Scientist: The target is the PsbP C-terminal domain-containing protein from a Thermoleophilaceae bacterium.

Target sequence: MSAPSRIATTLAVLALLPAGCGDESTERKAAPEPEPERADRPAKPPPGWRTVRNSAAGFTVAAPRAWTAATKRSRTIIRSDDRLVAVSISADRTAPGRELTPARYARRTVRTLPSFAGRVDGRISRVKGSPYDSAVIDAIGTVSPSSLSQQISVAVFRRPGRVTYGALVFRNAGVKPRFNQRTLNRMLRSFRAQPPRAR

Starting minibinder: MTAEELADEIDEVMKMLFTPEELKKAQKVLEKYRPKFRKAMKESPEALRKAFREFNEELREAVGDEDVEFDEGTLGD

Predicted starting complex, target first:
């Protein structure tokens, strides 16, 4: 039996994709300011889970208490306790994030994965039980700088005209198909949008 | 889990979280804290939580992002 003990190093690439996709340099005269983003109540975590919050990017999600989180202003990385799963969550309030449908945003995300080589599932699904307009695309392949084929899921949650959030799920090479899927589905279902904290 | 295993896991996550420029600065802070984590692990869970708080404070300053925080899951609560 191949042991899935290899350390995944693919997520360094994720720091570049959601934050770097917008073109904010185009000049435009100010329109009336849009209404402030509403806070959605964080989901109540199940027993043995906790709320993970990124106030700057404006979201909450529930995760198992033993899973770790590391946050910066633009994103949060959640890592499973066995180290076989990593989830990167970020917000895109640039033009693509405001304007694209979830399905188009998810496809764009896969297309912009650095040096992606692999297979993309043609079926786009939704995050079942999520209150948001959402899309999920699954893929299997390599993403620079890793040479190891991984299962990759791109889950997207949209507030039209405001923001698209992306949750990129990486499973280590060699784990069974849809490894840990029940936990990951519960985590994604718990996602809630918050207004971003100003600097 | 040993202090070195903890530090190595933090380093792996930093590679996922930070840009190359941020990562260089963050890794310097981590190297400073490896012996502090080692000492704190021998002392108590409370000492480790304190070392983590100090690590996060120095990390925020080094990378210039006041929202940076590494938690240790059940250890941080």
């Amino acid at each position: 039996m191949s042991a899935p003990s290899r350390i995944a190093t693919t997520l360094a690439v994720l720091a570049l994709l959601p934050a770097g996709c917008g073109d904010e340099s185009t000049e435009r005269k100010a329109a009336p300011e849009p209404e402030p983003e509403r806070a959605d109540r964080p989901a109540k975590p199940p027993p043995g889970w906790r709320t993970v919050r990124n106030s700057a990017a404006g979201f909450t999600v529930a995760a198992p208490r033993a899973w770790t989180a590391a946050t910066k202003r633009s994103r949060t990385i959640i890592r499973s306790d066995d180290r076989l799963v990593a989830v990167s969550i970020s917000a895109d309030r640039t033009a693509p994030g405001r304007e694209l449908t979830p399905a188009r945003y998810a496809r764009r995300t896969v297309r912009t994965l650095p040096s992606f080589a692999g297979r993309v599932d043609g079926r786009i699904s939704r995050v079942k039980g999520s209150p948001y307009d959402s899309a999920v695309i699954d893929a299997i392949g390599t993403v620079s700088p890793s040479s190891l084929s991984q299962q990759i899921s791109v889950a997207v949650f949209r507030r039209p005209g405001r923001v698209t959030y992306g949750a990129l799920v990486f499973r280590n090479a060699g784990v069974k198909p849809r490894f840990n899927q029940r936990t990951l589905n519960r985590m994604l279902r718990s996602f809630r949008a918050q207004p971003p904290r100003a600097r | 889990m040993t202090a070195e295993e903890l530090a190595d896991e933090i380093d792996e996550v930093m590679k996922m979280l930070f840009t190359p420029e941020e990562l260089k600065k963050a890794q310097k802070v981590l190297e400073k804290y490896r012996p502090k984590f080692r000492k704190a692990m021998k002392e108590s869970p409370e000492a480790l939580r304190k070392a983590f708080r100090e690590f996060n404070e120095e990390l925020r300053e080094a990378v210039g992002d006041e929202d940076v925080e590494f938690d240790e899951g059940t250890l941080g609560d």

Colleague: All the structures and effects here are computed, with each design judged at its predicted interface, and none is measured.

Scientist: What does Pro45→Lys do? That proline sits in the binder's third helix, with no lasting target contact.

Colleague: Predicted binding is much weaker, and the binder has no reliable placement. Contacts don't explain this, though proline's rigid ring may help shape the binder itself.

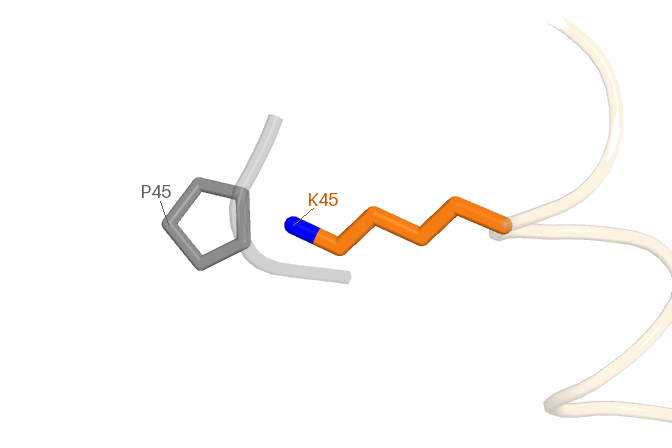
Pro45→Lys on the earlier pose, with the old side chain gray, the new one orange and no target residue near enough to appear in blue. Dashes in these pictures mark polar contacts in a single prediction; the discussion ignores those that don't recur across predictions.

Scientist: And Leu17→Glu + Val68→Asn? Leu17, in the first helix, rests against the target's Ala70, Thr71, Lys72 and Arg75, while loop residue Val68 also meets Lys72.

Colleague: The pair is computed to be highly unfavorable. The binder docks differently, with Glu17 reaching the target's Arg6, Ile77 and Arg79, and Asn68 holding nothing steadily. Losing two nonpolar contacts around Lys72 probably undermines the original arrangement.

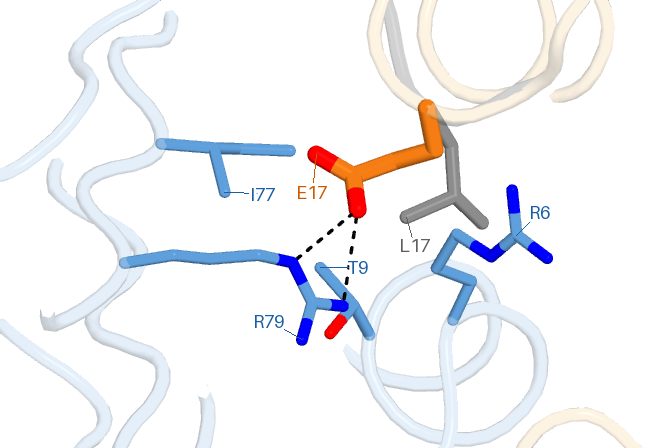
Leu17→Glu near the target's Arg6, Ile77 and Arg79, with the old binder overlaid.

Scientist: Phe18, just past the first helix, only grazes the target's Lys72. How does Phe18→Ala fare?

Colleague: Far weaker binding is predicted. In a different pose, Ala18 makes backbone hydrogen bonds with the target's Arg83 and Asn172. The ring may normally brace the binder's own structure.

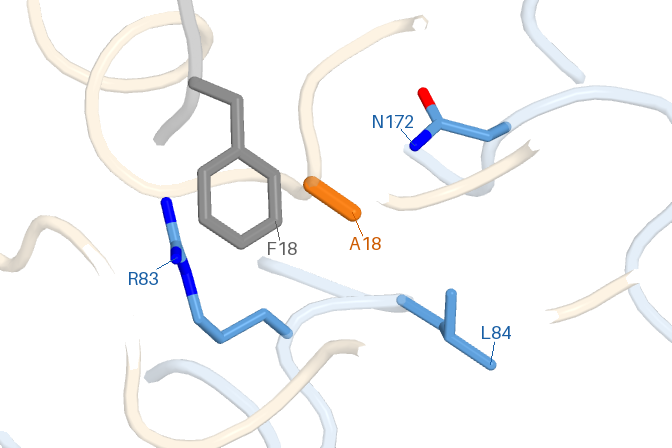
Phe18→Ala near the target's Arg83, Leu84 and Asn172, with the old binder overlaid.

Scientist: What about Asp65→Thr + Asp71→Asn, in the binder's tail? Asp65 hydrogen-bonds to the backbone of the target's Arg73. Asp71 forms a salt bridge with the target's Arg50 and hydrogen-bonds to its Ala69 backbone.

Colleague: Predicted binding falls sharply, and no trustworthy pose emerges. Removing two negative charges facing a basic surface is a plausible cause, but their shares can't be separated.

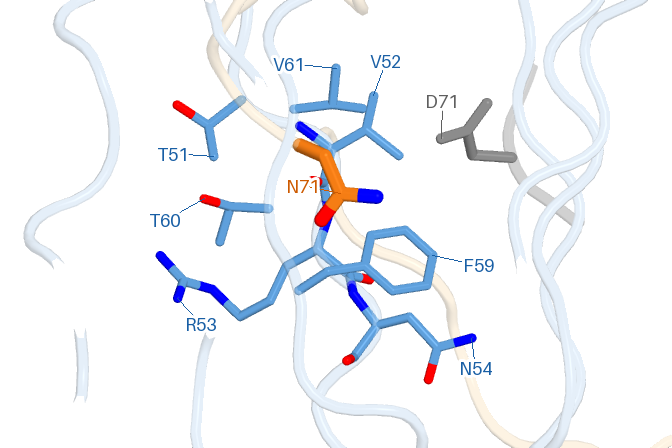
Asp71→Asn on the earlier pose, near the target's Thr51, Arg53 and Phe59.

Scientist: Take Phe70→Ser + Glu72→Lys. The binder's Phe70 lies on the target's Ala70, and Glu72 brushes the target's Thr68.

Colleague: That is computed to be very unfavorable, leaving the docking uncertain. Either losing the ring or adding positive charge near the target's arginines could be responsible.

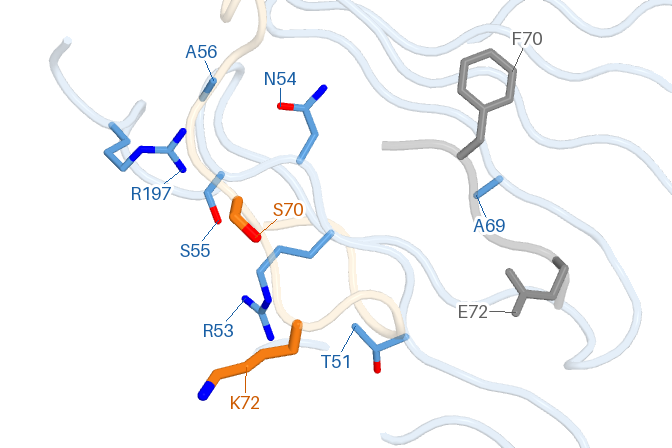
Phe70→Ser + Glu72→Lys on the earlier pose, near the target's Arg53, Ala69 and Arg197.

Scientist: And Thr19→Glu? That threonine, between the first two helices, has no persistent target contact.

Colleague: Predicted binding is stronger, so this variant becomes the incumbent. Glu19 only skims the target's Leu14 and Lys72, while the binder's Met16 gains contact with the target's Ala86. Extra negative charge probably suits this basic patch.

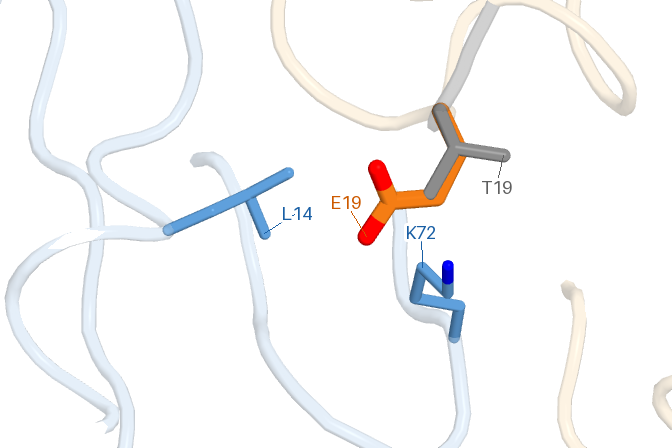
Thr19→Glu beside the target's Leu14 and Lys72.

Scientist: Met16, in the first helix, now nestles against the target's Ile77, Arg79 and Ala86. What happens with Met16→Gln?

Colleague: The computed effect is strongly unfavorable. Gln16 makes only glancing contacts, including with Ile77, and the binder's Asp65 loses its hold on the target's Lys72 and Arg73. A polar amide seems a poor partner for this partly nonpolar surface.

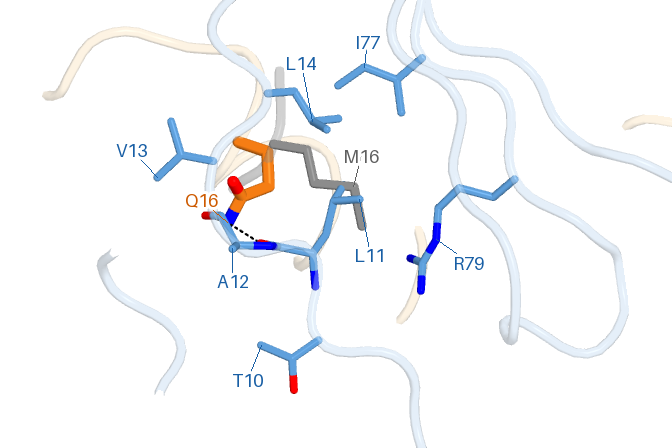
Met16→Gln near the target's Val13, Leu14 and Ile77.

Scientist: And Met16→Arg, replacing the same contacts?

Colleague: Binding is predicted to be much weaker. Arg16 sits close to the target's Arg79, likely adding charge repulsion to the loss of nonpolar packing.

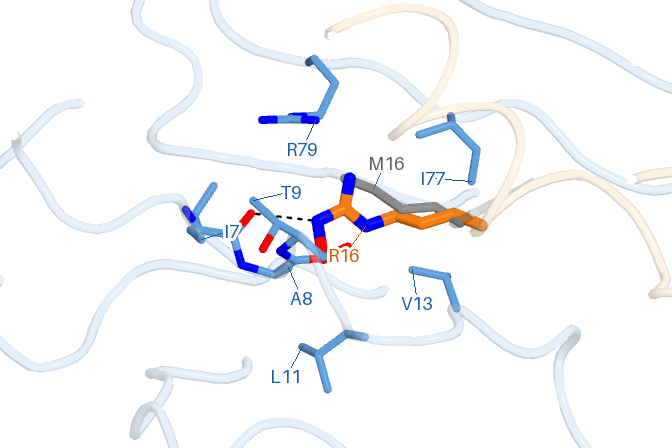
Met16→Arg near the target's Ile77 and Arg79.

Scientist: How about Glu12→Ile + Glu69→Met? In the incumbent, helical Glu12 hydrogen-bonds to the target's Thr9, and Glu69 pairs backbone to backbone with the target's Thr71.

Colleague: Predicted binding is essentially unchanged, and the incumbent stays. Ile12 leans on the target's Ala8, and Glu19 gains a salt bridge to the target's Arg75. Met69 keeps the backbone bond, which needs no particular side chain.

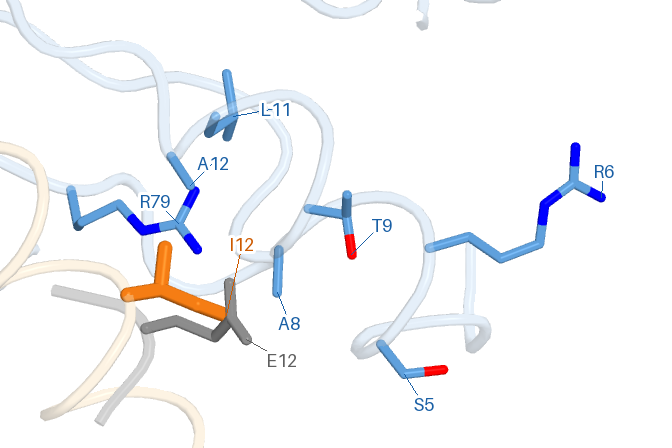
Glu12→Ile near the target's Ala8, Thr9 and Arg79.

Scientist: Asn56, in the third helix, makes no regular contact with the target. What does Asn56→Leu do?

Colleague: It is computed to be highly unfavorable. Leu56 stays off the target too, but the pose shifts and the binder's Thr74 leaves the target's Arg65. The effect is presumably indirect.

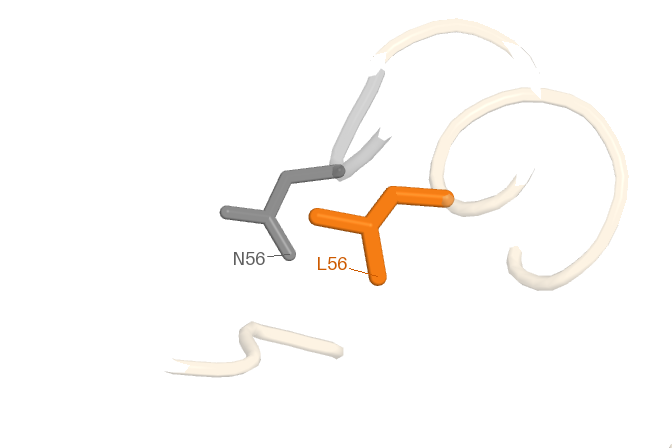
Asn56→Leu, with no target residue close enough to draw.

Scientist: Consider Glu22→Asp + Asp67→Glu. Glu22, in the second helix, forms a salt bridge with the target's Lys72, and Asp67 bridges to its Arg73 and Arg197.

Colleague: Predicted binding weakens greatly. Asp22 no longer reaches the target, while Glu67 keeps the Arg197 bridge but merely rests against Arg73 and Ala56. Both charges are preserved, so side-chain length appears to matter at one or both positions.

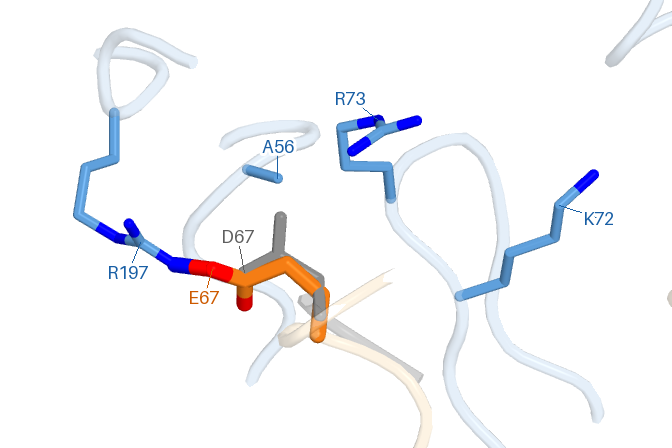
Asp67→Glu among the target's Ala56, Lys72, Arg73 and Arg197.

Scientist: And Glu9→Asp + Glu19→Tyr? Glu9, in the first helix, bridges to the target's Arg79 and lies against its Arg83. Glu19 lightly touches the target's Leu14 and Lys72.

Colleague: Together they are computed to be very unfavorable. Asp9 bridges to Arg83 instead, Glu12 picks up Arg79, and Tyr19 hardly meets Lys72. Shorter reach at 9 or lost charge at 19 could account for it.

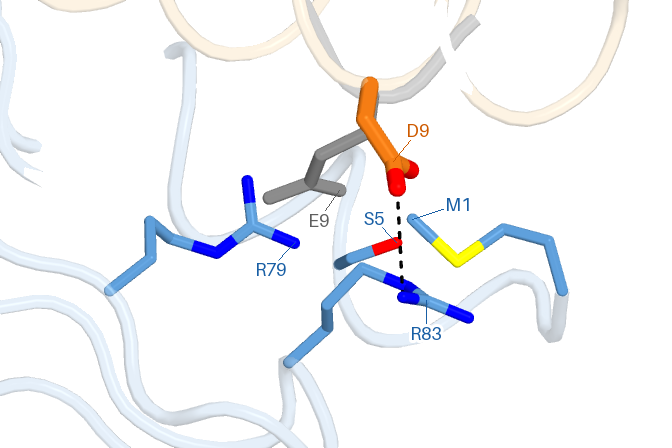
Glu9→Asp near the target's Arg79 and Arg83.

Scientist: What about Arg38→Glu + Thr74→Phe? Arg38, in the second helix, has no steady partner on the target, and Thr74, in the tail, touches the target's Arg65.

Colleague: Stronger binding is predicted, and both mutations join Glu19 in the new incumbent. Phe74 settles on the target's Thr68 and Ala70, while Glu38 stays clear. The binder's Glu12, Phe18 and Glu19 also gain contacts with the target's Arg79, Lys72 and Arg75, respectively. The ring may cover the strand's small side chains and the charge reversal may suit a basic target, but neither mutation is tested alone.

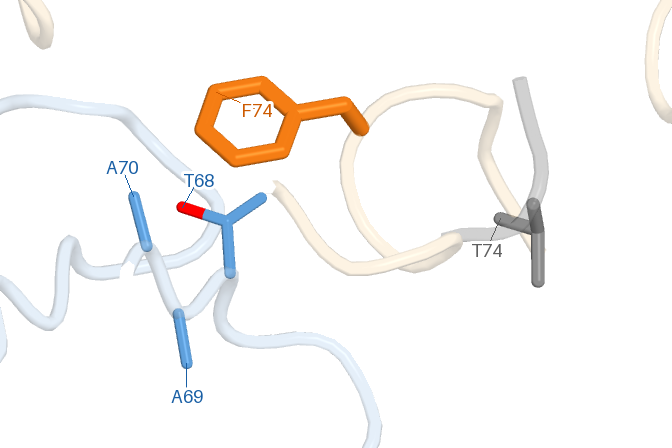
Thr74→Phe beside the target's Thr68, Ala69 and Ala70, with the old binder overlaid.

Scientist: Take Glu12→Phe + Met16→Phe. Glu12 now touches the target's Thr9 and bridges to its Arg79, while Met16 rests on its Ile77.

Colleague: The computed effect is about neutral, so the incumbent stands. Phe12 lies against the target's Ala8 and Arg79, and Phe16 keeps the Ile77 contact. New packing may offset the lost salt bridge.

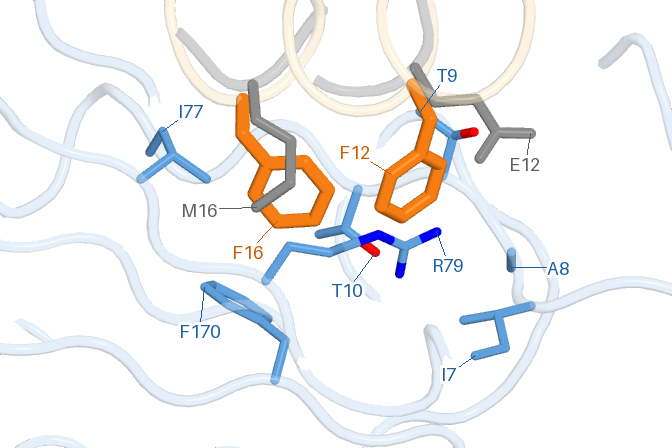
Glu12→Phe + Met16→Phe near the target's Ala8, Ile77 and Arg79.

Scientist: And Val68→Phe, where the valine sits against the target's Lys72?

Colleague: Predicted binding is far weaker. Phe68 touches the target's Thr71 and Lys72, but the binder's Val13 loses the target's Ile77, and Leu17 loses its Ala70 and Thr71. The larger ring seems to push the first helix out of place.

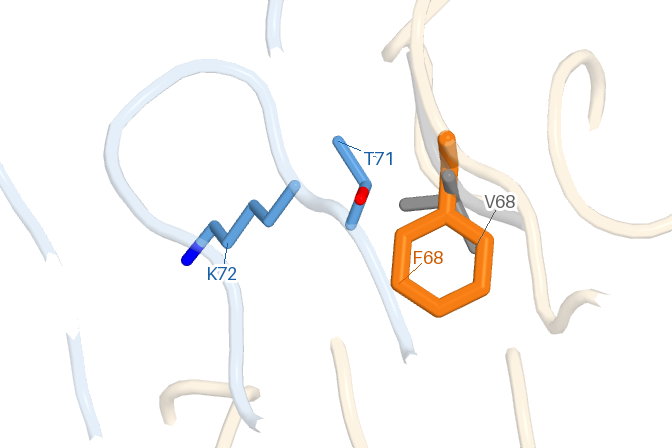
Val68→Phe beside the target's Thr71 and Lys72.

Scientist: How does Met16→Phe + Glu19→Leu fare? Met16 contacts the target's Ile77, and Glu19 bridges to its Arg75.

Colleague: It is computed to be unfavorable. Phe16 moves to the target's Ile7 and Thr9, and Leu19 only grazes its Lys72. Since Phe16 is tolerated alongside Phe12, the lost salt bridge is the likelier cause, though that remains an inference.

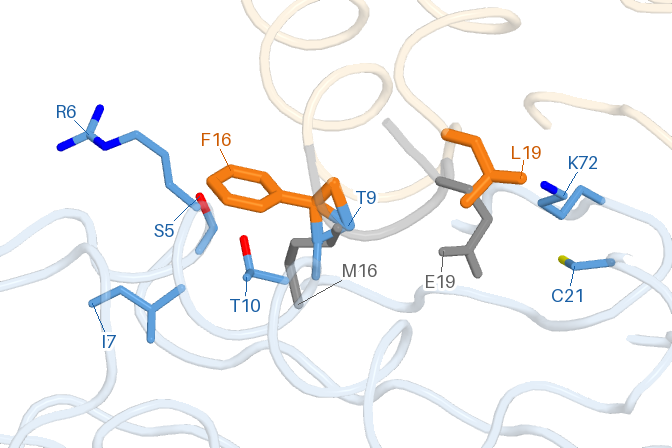
Met16→Phe + Glu19→Leu near the target's Ile7, Thr9 and Lys72.

Scientist: Which design is best overall?

Colleague: The one carrying Thr19→Glu + Arg38→Glu + Thr74→Phe. Its modelled interface is confident, and its predicted binding is much stronger than the starting design's.

Final sequence: MTAEELADEIDEVMKMLFEPEELKKAQKVLEKYRPKFEKAMKESPEALRKAFREFNEELREAVGDEDVEFDEGFLGD

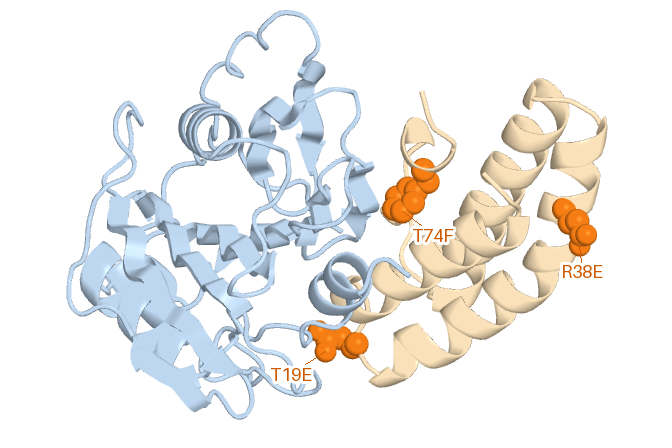
The final complex, with the target pale blue, the binder pale orange and the mutated side chains as orange spheres.

Scientist: So what does this target want from a binder?

Colleague: The predictions favor nonpolar packing on its strands, surrounded by acidic side chains. The binder's Val13, Met16 and Leu17 cover the target's Ile77, Leu17 and Val68 meet its Lys72, and Phe70 and Phe74 cover its Ala70. Binder positions 69 and 71 pair with the target's backbone.

Among the charges, the binder's Glu9 faces the target's Arg79 and Arg83, Glu19 faces Arg75, Glu22 faces Lys72, Asp67 faces Arg73 and Arg197, and Asp71 faces Arg50. Binder positions 12 and 69 appear to accept nonpolar replacements.

The predictions argue against polar or positive residues at binder position 16, a bulky ring at 68, and removing or resizing the acids that hold the interface, although that last evidence comes from paired mutations. They also favor keeping the binder's Phe18, Pro45 and Asn56, which matter despite little or no target contact.